Mutations in a minibinder against a bacterial DUF4145 domain-containing protein

Target sequence: MSDESLPGAVFLDLLPNQPKNDETRKAFQAILRHRFEAQIVQSAERVWDLPPIILQKPQNEYLQLLLEARELCLDGYFYSCVAMCGIIGERIVKDAFRAILLIRNGGIAKPPPDLALDQLEHVEVGGIVHFLREAAVLCVEAAKAADSLGKLRNRYAHARGKKPKKDALDAIKHLHTIVSDTVSVFRDFEIKSGVLVRKPTSPRMPDDA

Starting binder, 78 residues: DYSERLLKRLKEIAKKFDLEFFVNDDDSIELIFNGNTYIFYFDRGLIILDADDFIIVVEPHKMELMLDFFEFVLKERR

Predicted complex (target, then binder):
Amino acid sequence: MSDESLPGAVFLDLLPNQPKNDETRKAFQAILRHRFEAQIVQSAERVWDLPPIILQKPQNEYLQLLLEARELCLDGYFYSCVAMCGIIGERIVKDAFRAILLIRNGGIAKPPPDLALDQLEHVEVGGIVHFLREAAVLCVEAAKAADSLGKLRNRYAHARGKKPKKDALDAIKHLHTIVSDTVSVFRDFEIKSGVLVRKPTSPRMPDDA
Amino acid sequence: DYSERLLKRLKEIAKKFDLEFFVNDDDSIELIFNGNTYIFYFDRGLIILDADDFIIVVEPHKMELMLDFFEFVLKERR
């Protein structure tokens, strides 16, 4: 009968602290190099699943956030990737809502003051998504993507992720759909059989205001 | 490698559409067509098309998708 460790034991780092010198520095560098090499194969395989980033200016302010979400997925930080995608998606949706708001004072339609717009940070994003869908600002596909991304974000924000790798790829796909319908120059175009073509008329009605 | 492919492809496109073509000191490639400026460069292994009114970022293996979109834009602005 073999002795065995207690199940659920807390693992303590009992290794002595190695001195910082050229030999130990080189040894640790070799460990890191090997770890990065092992990661390169997996990261390279995931890159084929990542959509391009295509932004209209001045809405290119999302570029650094989108690049960060991409890096999190490539590097295998899937919980953080889902959370970051959720944050970006909510920001884009709320910014799209801000962009269409006008108030009329004395016959002149103006955007609300910044302090009034800041109150939108307290509004549930799901209601904004549904409003934008009904107002034909978001197409049905983008609204569904935003709803799905919100559900993933909420689950991952509470550390209740189930399939982190798959969920991260799904989150990036949802985010790409949102971006494509809001801040991308591909809004009116798709690729068919390797050729860029104009999309058929969307069920969304453009805002003429 | 991808840098050489991009340079070659952009020279072909510049000839096809009669664009002004420059290689800048930082190795970015600048094309000018009908008053619009299009700058191509690499950043952290990604190919960037930085235009006056849009930006496109692709992994190098999707270079041709970016270039197809670029040619579409040039045709629309011709």

The site on the DUF4145 domain-containing protein centred on a strand running from Ile53 to Gln56, with Lys57 just beyond it. Strand 5 of the starting binder paired with it through backbone hydrogen bonds. The binder loop that followed met target Val47, Trp48, Leu50 and Arg70, while binder helix 2 lay against a hydrophobic patch formed by target Val185, Phe186, Phe189 and Leu196.

Nothing was measured in an assay; all structures and effects on binding were a model's predictions. Each mutant was made from the best design so far, the incumbent, and compared with it.

Mutant 1. Valine 57 to leucine: essentially no change in predicted binding. This strand 5 position kept its backbone hydrogen bond with target Ile53, and the longer side chain added packing against target Ile53 and Leu63. There seemed to be room for leucine, but the extra contact brought no evident benefit, and the starting design remained the incumbent.

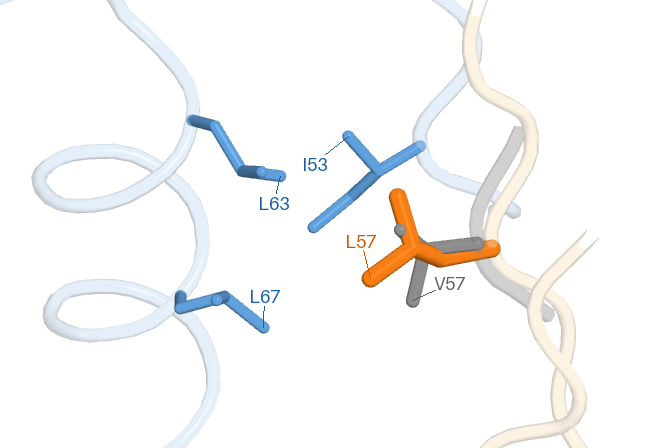
Binder valine 57 (gray) to leucine (orange), with target Ile53, Leu63 and Leu67 in blue. In every panel, a dashed line is a polar contact in that particular model; the text goes by what most predictions agree on, which may be fewer bonds.

Mutant 2. Isoleucine 55 to glutamate in binder strand 5, with glutamate 76 to leucine in helix 2, was predicted to weaken binding. Ile55 had paired with the backbone of target Leu55 and rested against target Leu63, whereas Glu76 had only grazed target Arg198. The mutant could not be placed reliably on the target. A charge beside a hydrophobic leucine was a plausible cause, but the two mutations were not separated. Neither was kept.

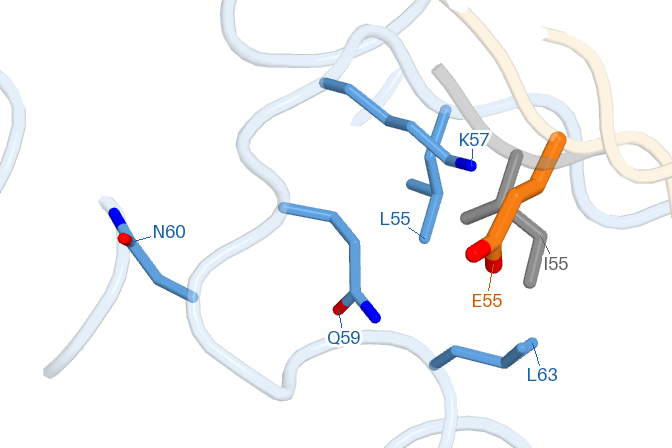
Binder isoleucine 55 to glutamate, with target Leu55, Lys57, Gln59, Asn60 and Leu63.

Mutant 3. Relative to the incumbent, phenylalanine 54 to asparagine seemed to strongly disfavor complex formation in the model. The ring had reached from strand 5 to target Val185, and without it no trustworthy binding arrangement emerged. A small polar amide probably could not replace that hydrophobic contact, and Phe54 stayed.

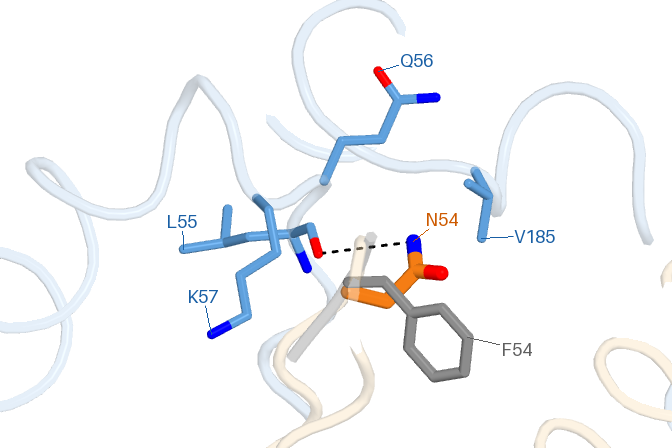
Binder phenylalanine 54 to asparagine, with target Leu55, Gln56, Lys57 and Val185.

Mutant 4. Lysine 62 to glutamine appeared to improve predicted binding. In the loop after strand 5, both side chains hydrogen-bonded to the backbone of target Leu50, so the contacts did not explain the gain. A neutral amide may have been easier than a charged amine to bring against this largely nonpolar stretch. The Gln62 design became the incumbent.

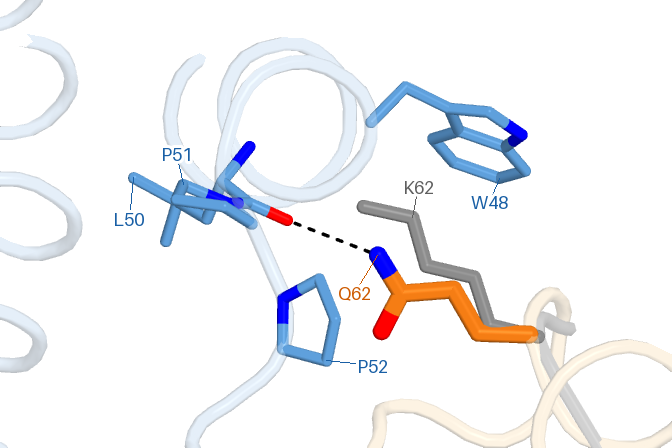
Binder lysine 62 to glutamine, with target Trp48, Leu50, Pro51 and Pro52.

Mutant 5. Glutamine 62 to phenylalanine: a worse binder by prediction. The ring settled against target Pro52, but it had no donor with which to keep the hydrogen bond to target Leu50. Aromatic rings often stack well on proline, yet here that contact apparently did not repay the lost bond. Gln62 was retained.

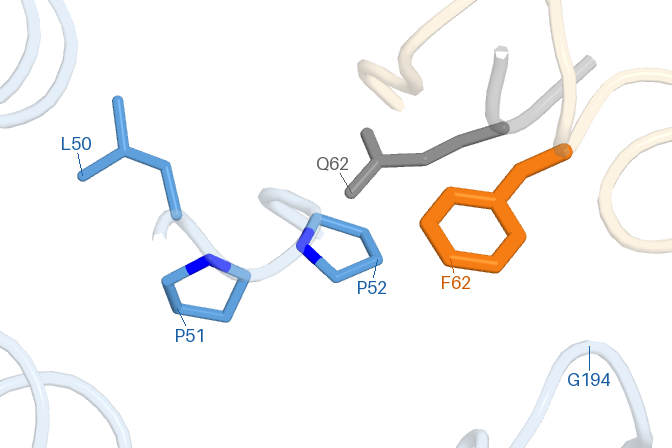
Binder glutamine 62 to phenylalanine, with target Leu50, Pro51, Pro52 and Gly194.

Mutant 6. Aspartate 50 to alanine in binder strand 4 weakened computed binding to the target. Asp50 had formed a salt bridge with target Lys57, while alanine made no lasting contact. Binder Ile55 gained packing against target Leu55, but this seemed too little to offset the missing charge pair, and the mutation was dropped.

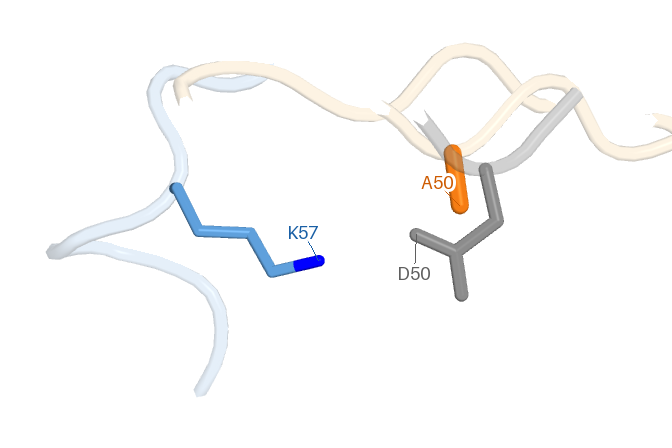
Binder aspartate 50 to alanine, with target Lys57.

Mutant 7. Compared with the incumbent, aspartate 50 to serine seemed to disfavor the modelled complex. The salt bridge to target Lys57 disappeared again, and the hydroxyl found no consistent partner on the target. This suggested that a small polar group was no substitute for a negative charge. Asp50 stayed.

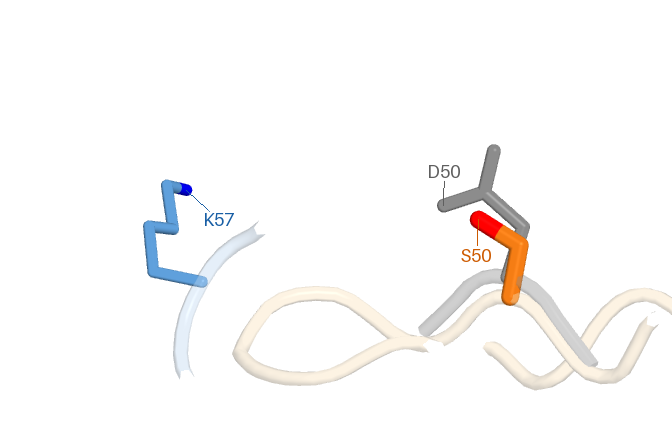
Binder aspartate 50 to serine, with target Lys57.

Mutant 8. Glutamate 59 to arginine appeared to impair predicted binding severely. From the loop after strand 5, Glu59 had lain against target Val47 and formed a salt bridge with target Arg70. The mutant gave no dependable complex to inspect, but reversing the charge presumably turned an attraction to Arg70 into a repulsion. The incumbent was unchanged.

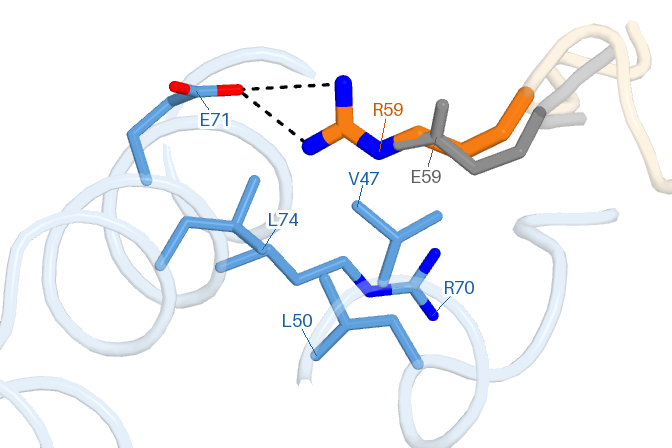
Binder glutamate 59 to arginine, with target Val47, Leu50, Arg70, Glu71 and Leu74.

Mutant 9. Aspartate 50 to glycine: a poorer binder in the model. Target Lys57 lost both its salt bridge and its hydrogen bond with the backbone of binder Ala51. New packing of binder Ile55 on target Leu55, and of binder Val57 on target Ile53, did not compensate. Glycine may have loosened strand 4, but the missing carboxylate was the simplest explanation for alanine, serine and glycine alike. Asp50 was kept.

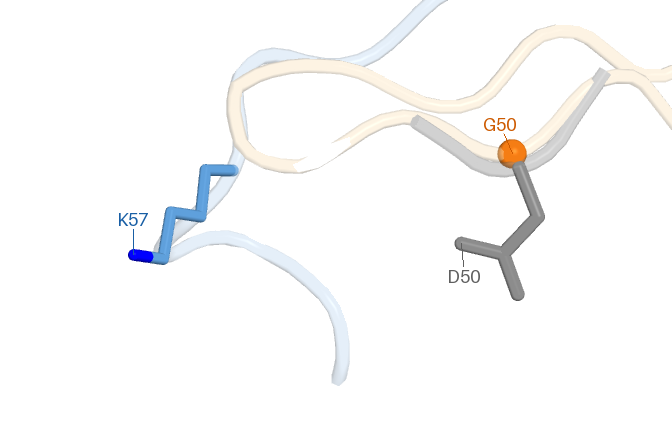
Binder aspartate 50 to glycine, with target Lys57.

Mutant 10. Phenylalanine 54 to tryptophan in binder strand 5 was predicted to weaken binding. The indole still touched target Val185, but binder Phe69 in helix 2 lost its own contact with that residue. The larger ring may have crowded a surface that the two phenylalanines had shared. Together with the asparagine result, this suggested that both size and hydrophobicity mattered, and Phe54 remained.

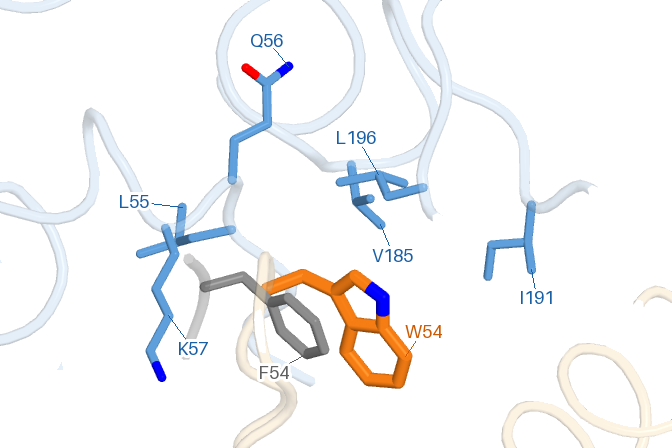
Binder phenylalanine 54 to tryptophan, with target residues including Val185, Ile191 and Leu196.

Mutant 11. Relative to the incumbent, aspartate 50 to glutamine with phenylalanine 54 to proline seemed to heavily disfavor predicted complex formation. The original residues had engaged target Lys57 and Val185, respectively, and the mutant's placement was uncertain. Glutamine removed the charge, while proline removed the aromatic ring and could have distorted the pairing strand. Their shares of the loss were unknown, and both were discarded.

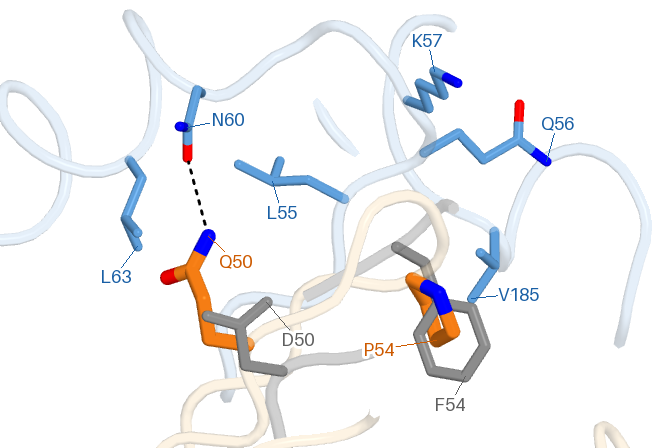
Binder phenylalanine 54 to proline and aspartate 50 to glutamine, with target residues including Leu55, Lys57 and Val185.

Mutant 12. Glutamine 62 to threonine appeared to impair modelled binding. The hydrogen bond to the backbone of target Leu50 was lost, and no persistent contact replaced it. Threonine carried a donor but was probably too short to reach. As with phenylalanine, losing this bond went with a poorer prediction, so Gln62 stayed.

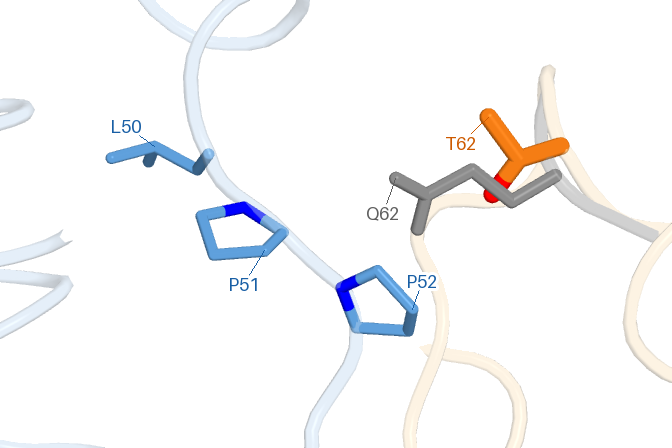
Binder glutamine 62 to threonine, with target Leu50, Pro51 and Pro52.

Mutant 13. Valine 57 to histidine: a worse predicted binder. Backbone pairing with target Ile53 survived, and the imidazole reached target Leu63 and Leu67. Since leucine had been tolerated here, the likely cost was placing a polar ring against nonpolar side chains. Val57 was retained.

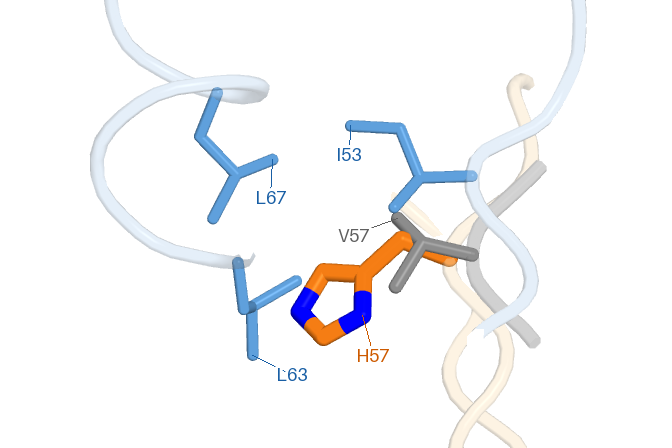
Binder valine 57 to histidine, with target Ile53, Leu63 and Leu67.

Mutant 14. Alanine 51 to tryptophan in binder strand 4, with histidine 61 to phenylalanine in the loop after strand 5, weakened computed binding. Trp51 kept the backbone hydrogen bond to target Lys57, but where His61 had touched target Val47 and Trp48, Phe61 touched only Val47. The binder shifted on the target: its Asp43 and Arg44 hydrogen-bonded to target Gln64, and Arg44 also met target Leu67. Meanwhile binder Gln62, Phe69 and Phe72 lost contact with target Leu50, Val185 and Phe189, respectively. The exchange seemed unfavorable, though it could not be assigned to either mutation, and neither was kept.

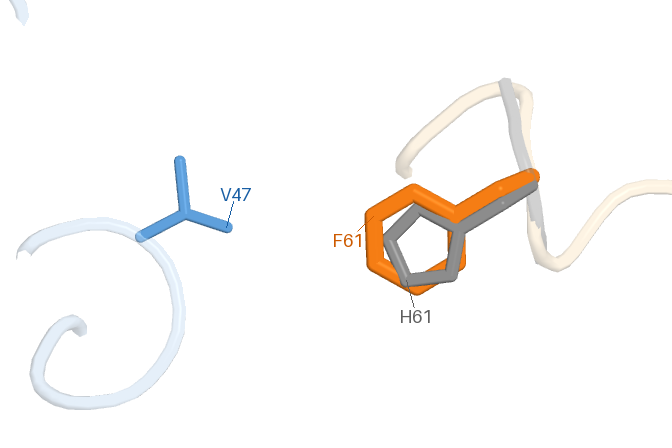
Binder histidine 61 to phenylalanine, with target Val47 and the old binder superimposed on the new pose.

Mutant 15. Against the incumbent, phenylalanine 72 to alanine seemed to strongly favor complex formation in the model. In helix 2, Phe72 had rested on target Phe189 and Leu196. Alanine instead sat against target Ile191, Val195 and Leu196, and formed a backbone-to-backbone hydrogen bond with Leu196. Binder Lys75 and Glu76 also gained packing on target Val195 and Leu196, respectively. The bulky ring had probably held this target segment away from the helix, and trimming it allowed a closer fit. This mutant became the incumbent.

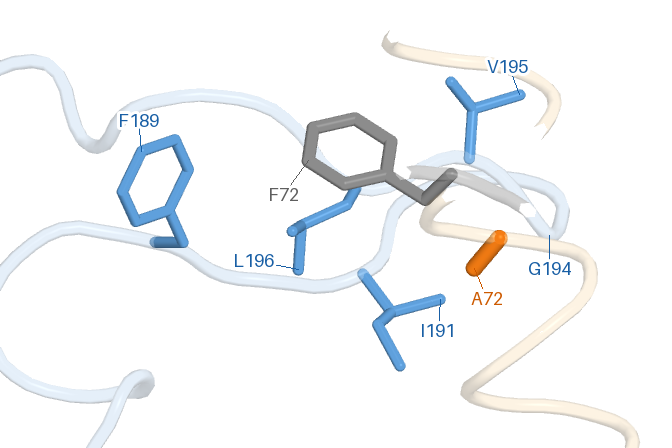
Binder phenylalanine 72 to alanine, with target Phe189, Ile191, Gly194, Val195 and Leu196.

Mutant 16. Arginine 9 to lysine with glutamate 76 to phenylalanine appeared to improve predicted binding. Position 9, in helix 1, had no stable target contact before or after. In helix 2, Phe76 kept the contact with target Leu196 and added target Phe189, which Phe72 had once touched. Binder Val57 also gained packing on target Leu63. An aromatic ring plausibly suited the hydrophobic patch better than a carboxylate, although neither mutation was tested alone. Both were carried forward.

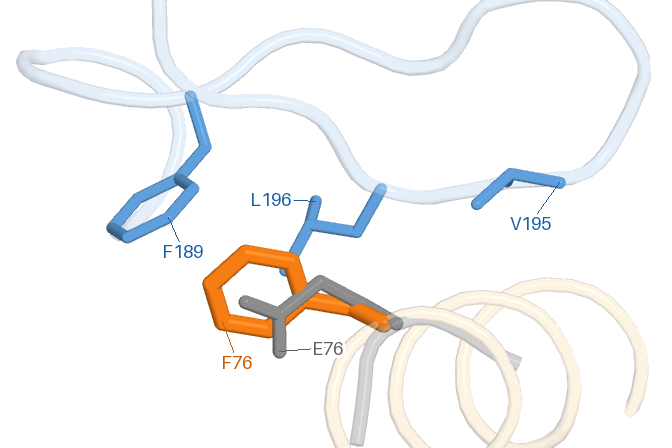
Binder glutamate 76 to phenylalanine, with target Phe189, Val195 and Leu196.

Mutant 17. Isoleucine 55 to histidine: a weaker binder as modelled. Backbone pairing with target Leu55 and contact with target Leu63 persisted, but the side chain traded its packing on target Leu55 for target Lys57. Binder Val57 also lost touch with target Leu63. The polar ring apparently fitted this cluster of aliphatic side chains less well than isoleucine, and it was not kept.

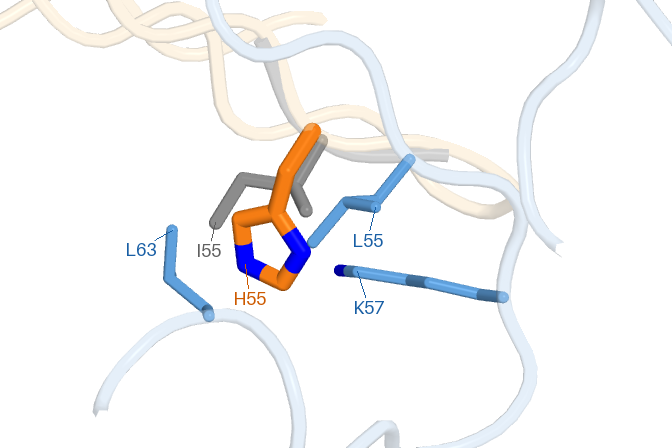
Binder isoleucine 55 to histidine, with target Leu55, Lys57 and Leu63.

The best design overall was mutant 16, which carried arginine 9 to lysine, lysine 62 to glutamine, phenylalanine 72 to alanine and glutamate 76 to phenylalanine. It was predicted to bind far better than the starting design, and its interface was modelled with confidence.

Final binder: DYSERLLKKLKEIAKKFDLEFFVNDDDSIELIFNGNTYIFYFDRGLIILDADDFIIVVEPHQMELMLDFFEAVLKFRR

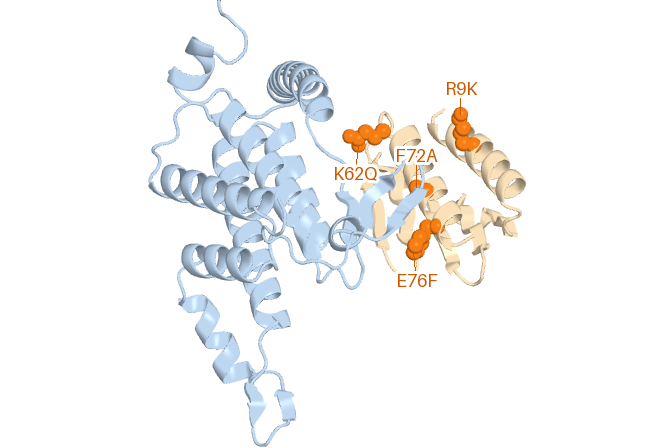
The whole final complex, with the target in pale blue, the binder in pale orange and the side chains that differ from the start as orange spheres.

For this target, the predictions favored a binder strand that paired with the backbone of target Ile53 and Leu55 and carried hydrophobic side chains: phenylalanine at binder position 54, isoleucine at 55, and valine or leucine at 57. On either side they favored acidic residues, with binder Asp50 facing target Lys57 and binder Glu59 facing target Arg70. At binder position 62 they preferred glutamine, a neutral donor long enough to reach the backbone of target Leu50. In helix 2, with Phe69 left in place, they favored a small alanine at 72 against target Ile191, Val195 and Leu196, and probably phenylalanine at 76 against target Phe189.

The predictions argued against removing the charge at binder position 50 or reversing it at 59, against polar side chains at 54, 55 or 57, against oversized rings at 54 or 72, and against giving up the hydrogen bond at 62. New contacts were not enough in themselves, since several mutants gained them and were still predicted to bind less well.